Engineer: How does an antibody grip a stretch of strands and loops where greasy side chains sit among charges of both signs? The target is a putative secreted protein (Por secretion system target) from Chryseobacterium.

Target sequence: MKNSCAETFSKTITIGSLGTADMKVQPELTFYPNPVKDFCHIKSKEKIKDIMVYDMAQRKLSDWKSLHTYDIQLDFSTYSKGVYMISILYENDRRESIKIMVK

Starting antibody Fv: VH: EVQLVESGGGLVQPGGSLRLSCATSGFTSNYDWSSWVRQAPGKGLVWIGEVNSDGDIINYTPSLKDQFTISRDNAKNTLYLQMNSLRAEDTAVYYCTRNDHDGYILRSGLFTYWGQGTLVTVSS VL: DIQMTQSPSSLSASVGDRVTITCRASQDIRKALNWYQQKPGKAPKLLIYYADKLQSGVPSRFSGSGSGTDFTFTISSLQPEDIATYYCQQRRKPPWTFGQGTKLEIK

Computed backbone of the complex, before any changes:
């Protein structure tokens, strides 16, 4: 049930034609450094509303809401080594997630 | 110039309740977390809890969780600490604190700005 | 909860002396340690964050070092205005906890 049906679903859904995944202008989000020791810089051409940080067990560790900015830094200097998920909510309600490795 | 000003302290009897306020001003944004910290006379500092910018995430020192409620009213730029079932050991100066607000540096557990404190005395 | 233990509880020193205060965490906190100064009758003031980073506007005679569980706070040349109680505080994980404090007096 998995392989052949999955290919058929992919063609039927045609996500690229509904979204901008295939035709999307290059992502306007940059983040560095990764891996991070101290500060992770996050810069976007879309205005950032909310930032949330999760561990790999999907527990929410922190959030900052109503930022209304294009440029932020996350202080990871006190985090345990490991991989974290940063969830970004833009003011136009678009969401994006990135993985960051803390060293 | 940033300011935090606590108010609402005073004398209260054991078993009583009291609500403290912390008026904030001079901050350029509303994204930072705020905390309440207390200090009994001649004693050290004890973190009570914290609240995020919207007031929808609140964390407490576990042993204080059932006694205190932290909230905020962003329209008034005010933080609140509701204290219930007060006992003599709750006698302390209560401070509000706020994290760093400049440069959009998102941090936790860093108490950059402090108010002057308000004294709560629990005595018969 | 992470417990923070300061040593000594109090000390007296002369102007110009080098002063050292230690702080020990009950578990590894990497460099997630802050130092605060509290002068009599005043709110605490942040001096040092991330174990060894000097907060803006803080005189360079104040310094910190350490990682893991053992941390040191140093005043290189004690000044009269440094009379205060000094607290360490961990920011590794909540609840955020403070050391018991070290009261510093001038002889």
């Amino acid at each position: 049930m998995k392989n052949s049906c999955a290919e058929t679903f992919s063609k039927t859904i045609t996500i690229g034609s509904l979204g901008t995944a295939d035709m999307k202008v290059q992502p306007e989000l940059t983040f560095y450094p990764n891996p991070v020791k101290d500060f992770c810089h996050i810069k976007s051409k879309e205005k950032i509303k909310d930032i949330m940080v999760y561990d790999m067990a999907q527990r929410k560790l922190s959030d900052w809401k109503s930022l209304h900015t294009y440029d932020i830094q996350l202080d990871f200097s006190t985090y345990s080594k490991g991989v974290y998920m940063i969830s970004i909510l833009y003011e136009n309600d678009r969401r994006e997630s990135i993985k960051i490795m803390v060293k | 110039e940033v300011q935090l000003v606590e108010s609402g302290g005073g004398l209260v009897q054991p078993g009583g309740s009291l609500r403290l306020s912390c008026a904030t001003s001079g901050f350029t944004s509303n994204y930072d977390w705020s905390s309440w910290v207390r200090q009994a006379p001649g004693k050290g500092l004890v973190w009570i809890g914290e609240v995020n910018s919207d007031g929808d995430i609140i964390n407490y020192t576990p042993s204080l969780k059932d006694q205190f409620t932290i909230s905020r009213d962003n329209a008034k730029n005010t933080l609140y600490l509701q204290m219930n079932s007060l006992r003599a050991e709750d006698t302390a100066v209560y401070y509000c604190t706020r994290n760093d607000h400049d440069g959009y540096i998102l941090r936790s557990g860093l108490f950059t700005y402090w108010g002057q404190g308000t004294l709560v005395t629990v005595s018969s | 909860d992470i417990q923070m233990t300061q040593s000594p509880s109090s000390l007296s020193a002369s102007v110009g002396d080098r002063v050292t205060i230690t702080c020990r965490a009950s578990q590894d906190i990497r460099k997630a340690l802050n130092w605060y100064q509290q002068k009599p009758g005043k709110a605490p003031k942040l001096l040092i964050y991330y174990a060894d980073k000097l907060q803006s506007g803080v005189p360079s005679r104040f310094s910190g070092s350490g990682s893991g569980t053992d941390f040191t706070f140093t005043i290189s040349s004690l000044q009269p205005e440094d009379i205060a109680t000094y607290y360490c505080q961990q920011r590794r994980k909540p609840p955020w906890t403070f050391g018991q404090g070290t009261k510093l007096e001038i002889k």

Analyst: It must cover the greasy parts while giving polar groups partners. Every structure and outcome here is computed, and none is measured. Numbering is sequential along each chain; antibody residues carry VH or VL, and unprefixed residues are the target's. The best design so far is the reference.

Engineer: What does the first step, VH Tyr104 to Gly with VL Arg92 to Met, do?

Analyst: Predicted affinity increases, and this becomes the reference. In CDR-H3, VH Gly104 gives up the ring's packing on Leu67, Thr69 and Ile72 but keeps the backbone hydrogen bond with Gln73. VL Met92 rests on Thr78, which arginine only grazed. Either mutation could be responsible.

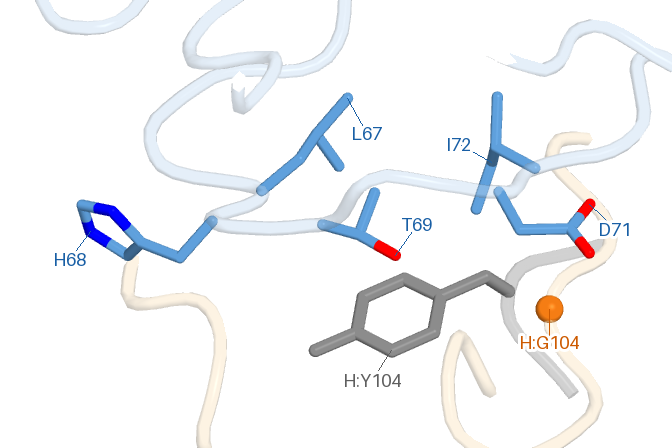
VH Tyr104 to Gly near Leu67, Thr69 and Ile72, with old side chains gray, new ones orange and target residues blue. Each close-up shows one of several predicted models, with close polar atoms joined by dashes; the discussion ignores those that don't recur across predictions.

Engineer: VH Leu106 to Gly and VH Arg107 to Asp?

Analyst: The modelled interaction gets much weaker. VH Leu106 lay against Ile51, Trp64, Leu67, Ile72 and Leu74, with backbone bonds to Gln73 and Asp75; glycine merely brushes Trp64. VH Asp107 trades packing on Asp75 for a hydrogen bond to Tyr79. Uncovering the hydrophobic patch is probably costly.

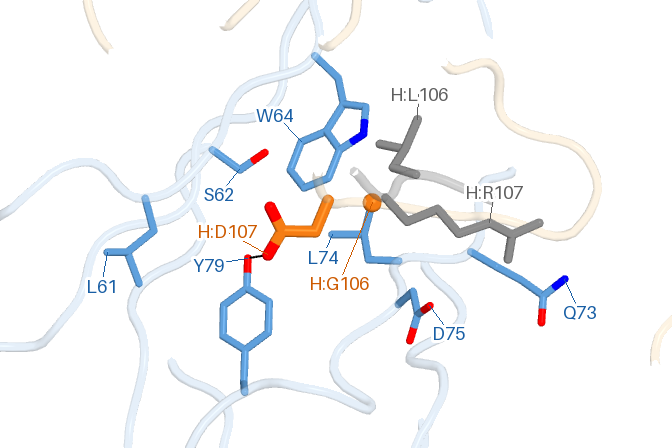
VH Leu106 to Gly and Arg107 to Asp near Trp64, Leu74, Asp75 and Tyr79.

Engineer: VH Ser53 to Ala, in CDR-H2?

Analyst: This is expected to be a stronger binder and becomes the reference. Alanine loses the hydroxyl's bond to the Asp63 backbone and contact with Trp64, yet keeps its own backbone bond to Asp63 and packs on Asp63 and Lys65. Perhaps methyl is cheaper to bury, but the contacts show no gain.

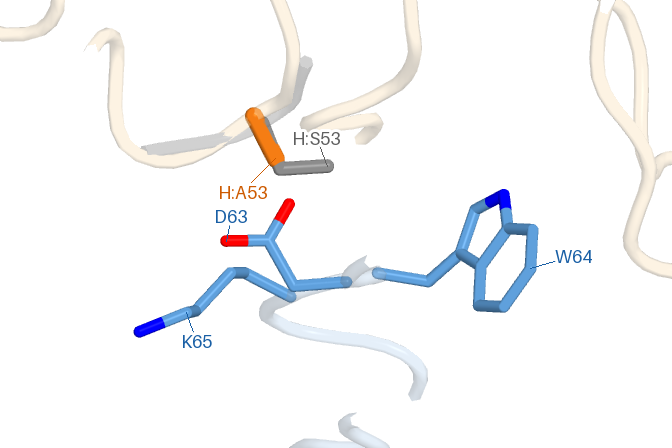
VH Ser53 to Ala beside Asp63, Trp64 and Lys65.

Engineer: VH Asn30 to Ser and VH Tyr31 to Asp, in CDR-H1?

Analyst: Predicted affinity decreases sharply. VH Ser30 gains contact with Ser66, but VH Asp31 loses tyrosine's packing and backbone bond with Lys65, despite its complementary charge.

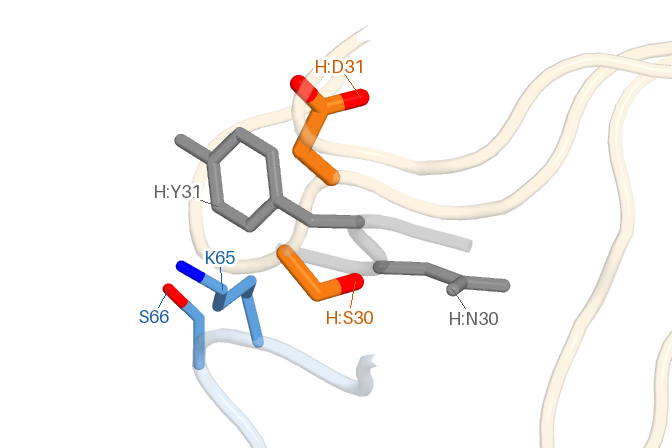
VH Tyr31 to Asp and Asn30 to Ser near Lys65 and Ser66.

Engineer: VH Tyr31 to Thr with VH Leu106 to Gln?

Analyst: A far weaker binder is expected. Threonine still touches Lys65 but lacks the backbone bond. Glutamine loses leucine's packing and backbone bonds, suggesting that a polar amide suits the greasy patch poorly.

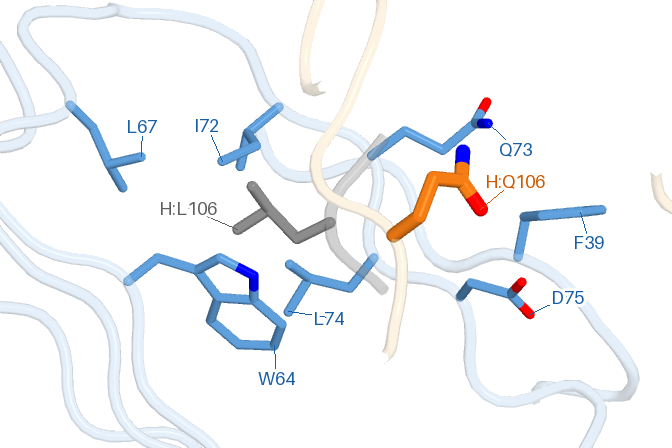
VH Leu106 to Gln near Trp64, Leu67, Ile72 and Leu74.

Engineer: What about VH Tyr31 to Glu, Asn52 to Arg, Asp54 to Gln and Ile57 to Glu?

Analyst: Predicted affinity decreases greatly, and the antibody has no reliable placement. In the reference, VH Asn52 hydrogen-bonds to Asp63, VH Asp54 pairs with Lys60 and Lys65, and VH Ile57 packs on Lys60 and Leu61. No single culprit can be identified.

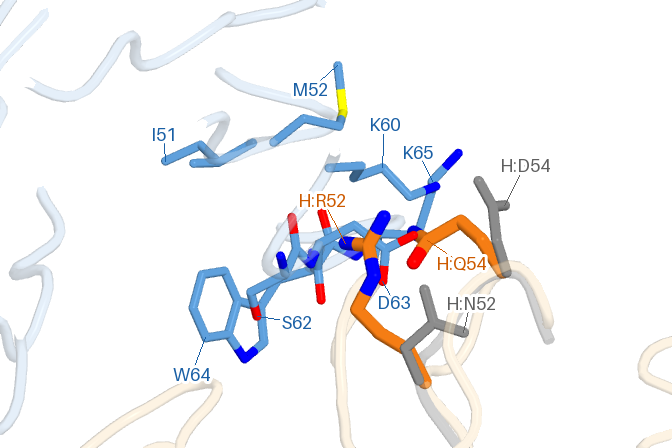
VH Asp54 to Gln and Asn52 to Arg, overlaid on the earlier pose near Lys60, Asp63 and Lys65.

Engineer: VH Ser29 to Glu, Tyr31 to Phe and Trp33 to Tyr, plus VL Arg91 to Lys?

Analyst: The modelled interaction gets far weaker, leaving the new contacts uncertain. Mostly conservative swaps still alter reach and shape, and these involve VH Trp33, which bonds to Ser62 and packs on Trp64, and VL Arg91, which pairs with Asp75.

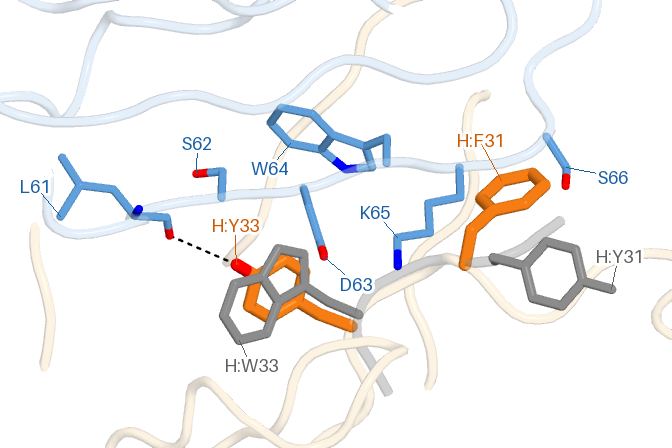
VH Trp33 to Tyr and Tyr31 to Phe near Ser62, Trp64 and Lys65.

Engineer: VH Asp56 to Leu alone?

Analyst: It is expected to be a weaker binder. Aspartate forms a salt bridge with Lys60 while sitting near the like-charged Asp63; leucine makes no lasting contact. The attraction apparently outweighs the repulsion.

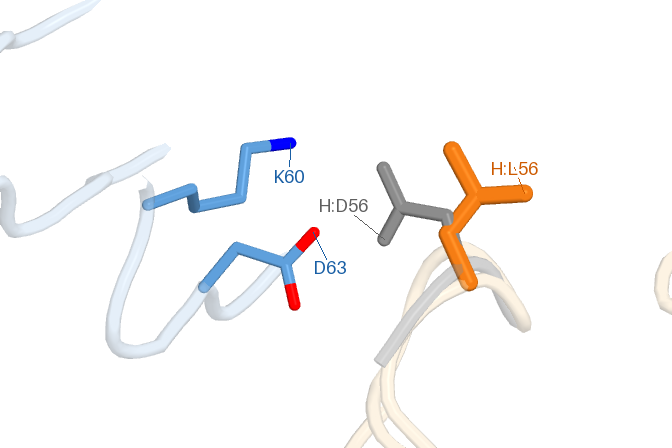
VH Asp56 to Leu near Lys60 and Asp63.

Engineer: VH Tyr31 to Ile and VH Ile105 to Phe?

Analyst: Predicted affinity decreases. VH Phe105 covers Phe39 and Gln73 as isoleucine did, while VH Ile31 hardly reaches Lys65. The backbone bond between VH Leu106 and Asp75 also goes.

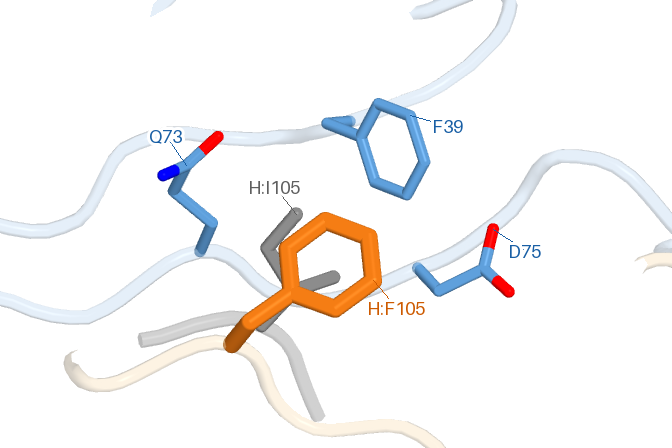
VH Ile105 to Phe beside Phe39, Gln73 and Asp75.

Engineer: VH Asp32 to Asn, Asp54 to Gly, Asp56 to Asn and Arg107 to His?

Analyst: The modelled interaction gets much weaker. VH Asn32 loses a hydrogen bond to Trp64, and VH His107 meets Asp75 with a hydrogen bond instead of a salt bridge. CDR-H2's salt bridges to Lys60 and Lys65 vanish, plausibly contributing.

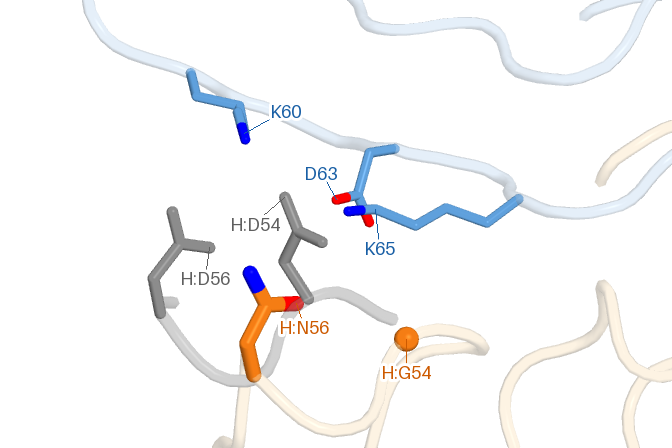
VH Asp54 to Gly and Asp56 to Asn near Lys60, Asp63 and Lys65.

Engineer: VL Arg91 to Asn, in CDR-L3?

Analyst: Predicted affinity decreases steeply. The short, neutral asparagine loses the salt bridge with Asp75, and neighbouring VL Met92 leaves Thr78. This lone mutation points to an important charge pair.

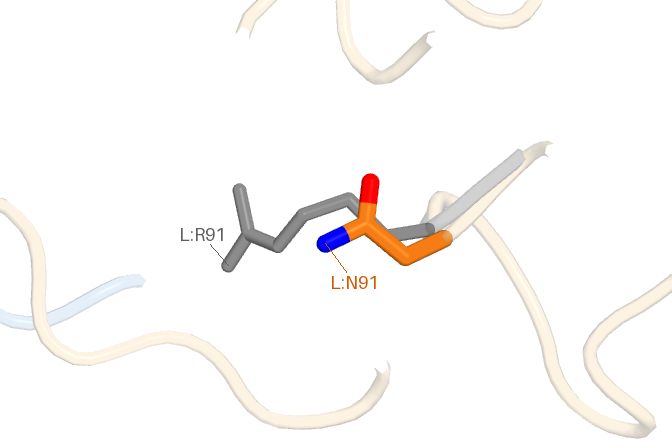
VL Arg91 to Asn, with the old binder overlaid on the new pose and no target residue close enough to draw.

Engineer: VH Arg107 to Lys?

Analyst: Predicted affinity is essentially unchanged, so the reference stays. Lysine packs on Asp75 without arginine's salt bridge, so this particular bridge seems dispensable.

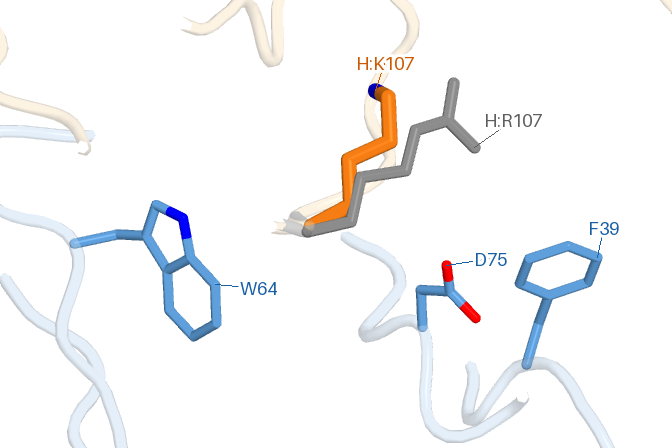
VH Arg107 to Lys near Phe39, Trp64 and Asp75.

Engineer: VH Ser29 to Val, Tyr31 to Pro, Asn52 to Leu and Leu106 to Pro?

Analyst: A much weaker binder is expected, with no trustworthy pose. Proline lacks a backbone NH, and both prolines replace residues that hydrogen-bond through their backbones. Leucine also cannot supply VH Asn52's side-chain bond to Asp63. Any of these might contribute.

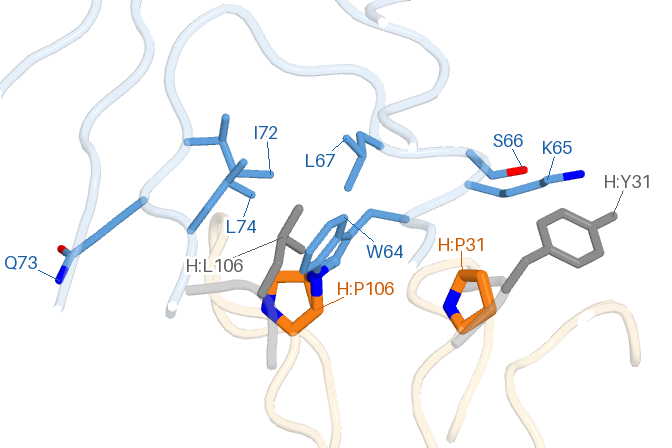
VH Leu106 to Pro and Tyr31 to Pro near Trp64, Lys65 and Gln73.

Engineer: VH Arg107 to Gly and VL Arg30 to Gly?

Analyst: The modelled interaction gets weaker. VH Gly107 only skims Asp75, and in CDR-L1, VL Gly30 loses arginine's hydrogen bonds to the backbone of Ser77 and Tyr79. Their effects cannot be separated.

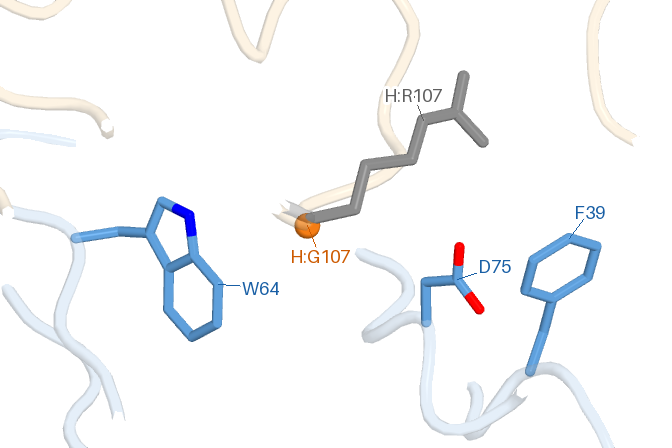
VH Arg107 to Gly near Phe39, Trp64 and Asp75.

Engineer: VH Tyr31 to Phe, Asp56 to Glu and Ile57 to Tyr, with VL Tyr50 to Phe?

Analyst: Predicted affinity decreases greatly, and the binding arrangement is uncertain. VL Tyr50 in CDR-L2 packs on Phe39 and hydrogen-bonds to Asp38. Phenylalanine lacks the hydroxyl, though the VH mutations could matter as much.

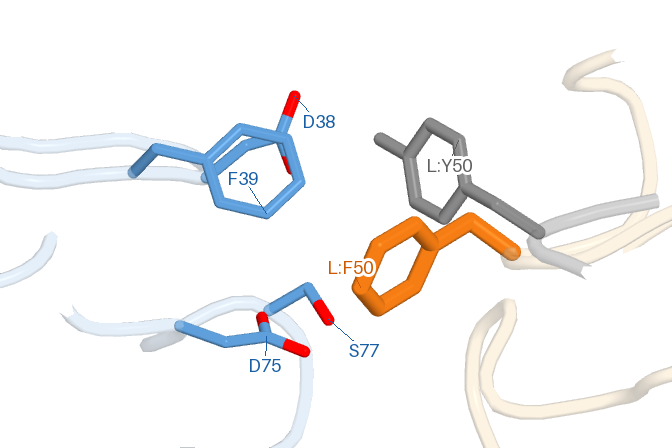
VL Tyr50 to Phe near Asp38, Phe39 and Ser77.

Engineer: VH Asn30 to Ser, Gly103 to Asn and Arg107 to Met, with VL Met92 to Phe?

Analyst: The modelled interaction gets stronger, making this the reference. VH Met107 packs on Asp75 without a charge, VL Phe92 stays on Thr78, and VL Lys53 gains contact with Phe39. VH Ser30 scarcely touches the target, and VH Asn103 has no steady contact. The source of the gain is unclear.

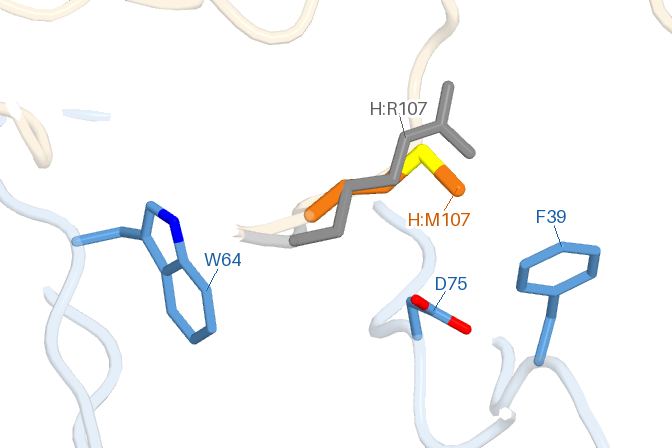
VH Arg107 to Met near Phe39, Trp64 and Asp75.

Engineer: VH Ala53 to Asn, Asp54 to Glu, Asp56 to Thr and His101 to Ile?

Analyst: This is expected to be a far weaker binder. VH Ile101 gains packing on Ile72, and VH Glu54 still pairs with Lys65. However, CDR-H2 loses its salt bridges to Lys60 and backbone bonds to Asp63, suggesting that its fit depends on more than net charge.

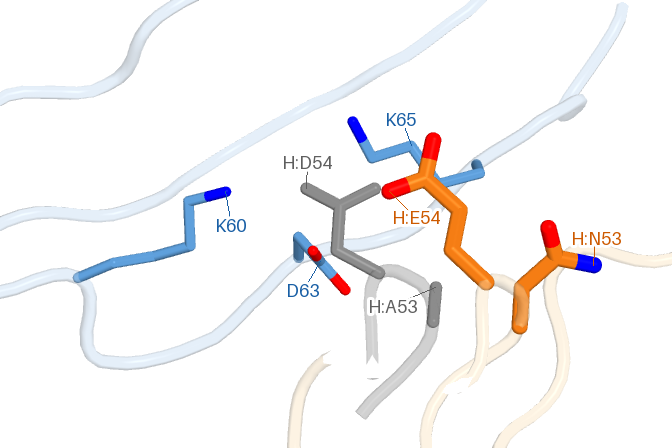
VH Asp54 to Glu and Ala53 to Asn near Lys60, Asp63 and Lys65.

Engineer: VL Arg30 to Lys and VL Phe92 to Leu?

Analyst: Predicted affinity holds about level, and the reference stays. Lysine keeps the bond to the Ser77 backbone, though not Tyr79, and leucine still covers Thr78.

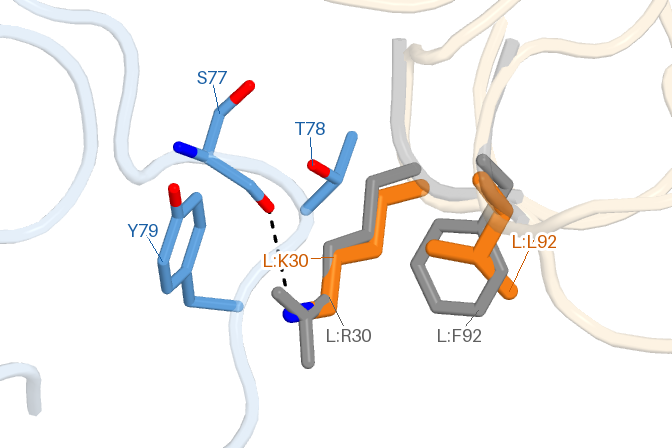
VL Arg30 to Lys and Phe92 to Leu beside Ser77, Thr78 and Tyr79.

Engineer: Which design is best overall?

Analyst: The one carrying VH Ser30, Ala53, Asn103, Gly104 and Met107, with VL Phe92. Its predicted affinity is far above the start's, and its interface is confidently modelled.

Final sequence: VH: EVQLVESGGGLVQPGGSLRLSCATSGFTSSYDWSSWVRQAPGKGLVWIGEVNADGDIINYTPSLKDQFTISRDNAKNTLYLQMNSLRAEDTAVYYCTRNDHDNGILMSGLFTYWGQGTLVTVSS VL: DIQMTQSPSSLSASVGDRVTITCRASQDIRKALNWYQQKPGKAPKLLIYYADKLQSGVPSRFSGSGSGTDFTFTISSLQPEDIATYYCQQRFKPPWTFGQGTKLEIK

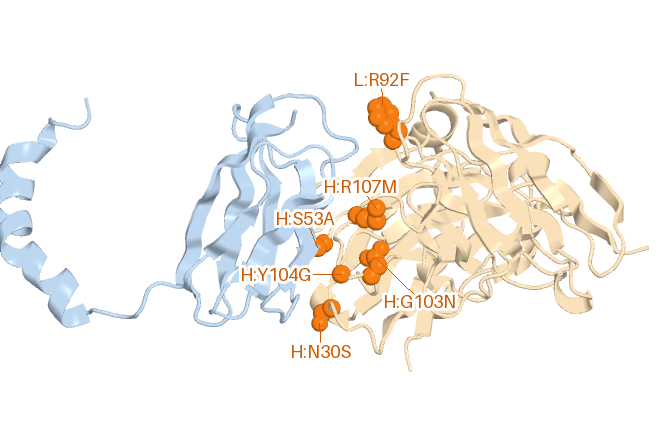
The final complex, with the target pale blue, the binder pale orange and side chains differing from the start as orange spheres.

Engineer: What does this target want from a binder?

Analyst: The predictions favor leucine at VH 106 on the hydrophobic patch around Trp64, with CDR-H3 backbone bonds to Gln73 and Asp75. They favor VL Arg91 opposite Asp75, aspartates at VH 54 and 56 facing the lysines, and a small alanine at VH 53. VH Tyr31, Trp33 and Asn52 also line the interface and look worth keeping, although they only change alongside other residues, as does VH Leu106.

There is latitude at VH 107, where arginine, lysine and methionine all pack on Asp75, and at VL 92, where several hydrophobic side chains cover Thr78. The predictions argue against stripping the charges from VL 91 or VH 56, putting glycine, proline or a polar residue at VH 106, and changing several CDR-H2 contacts at once.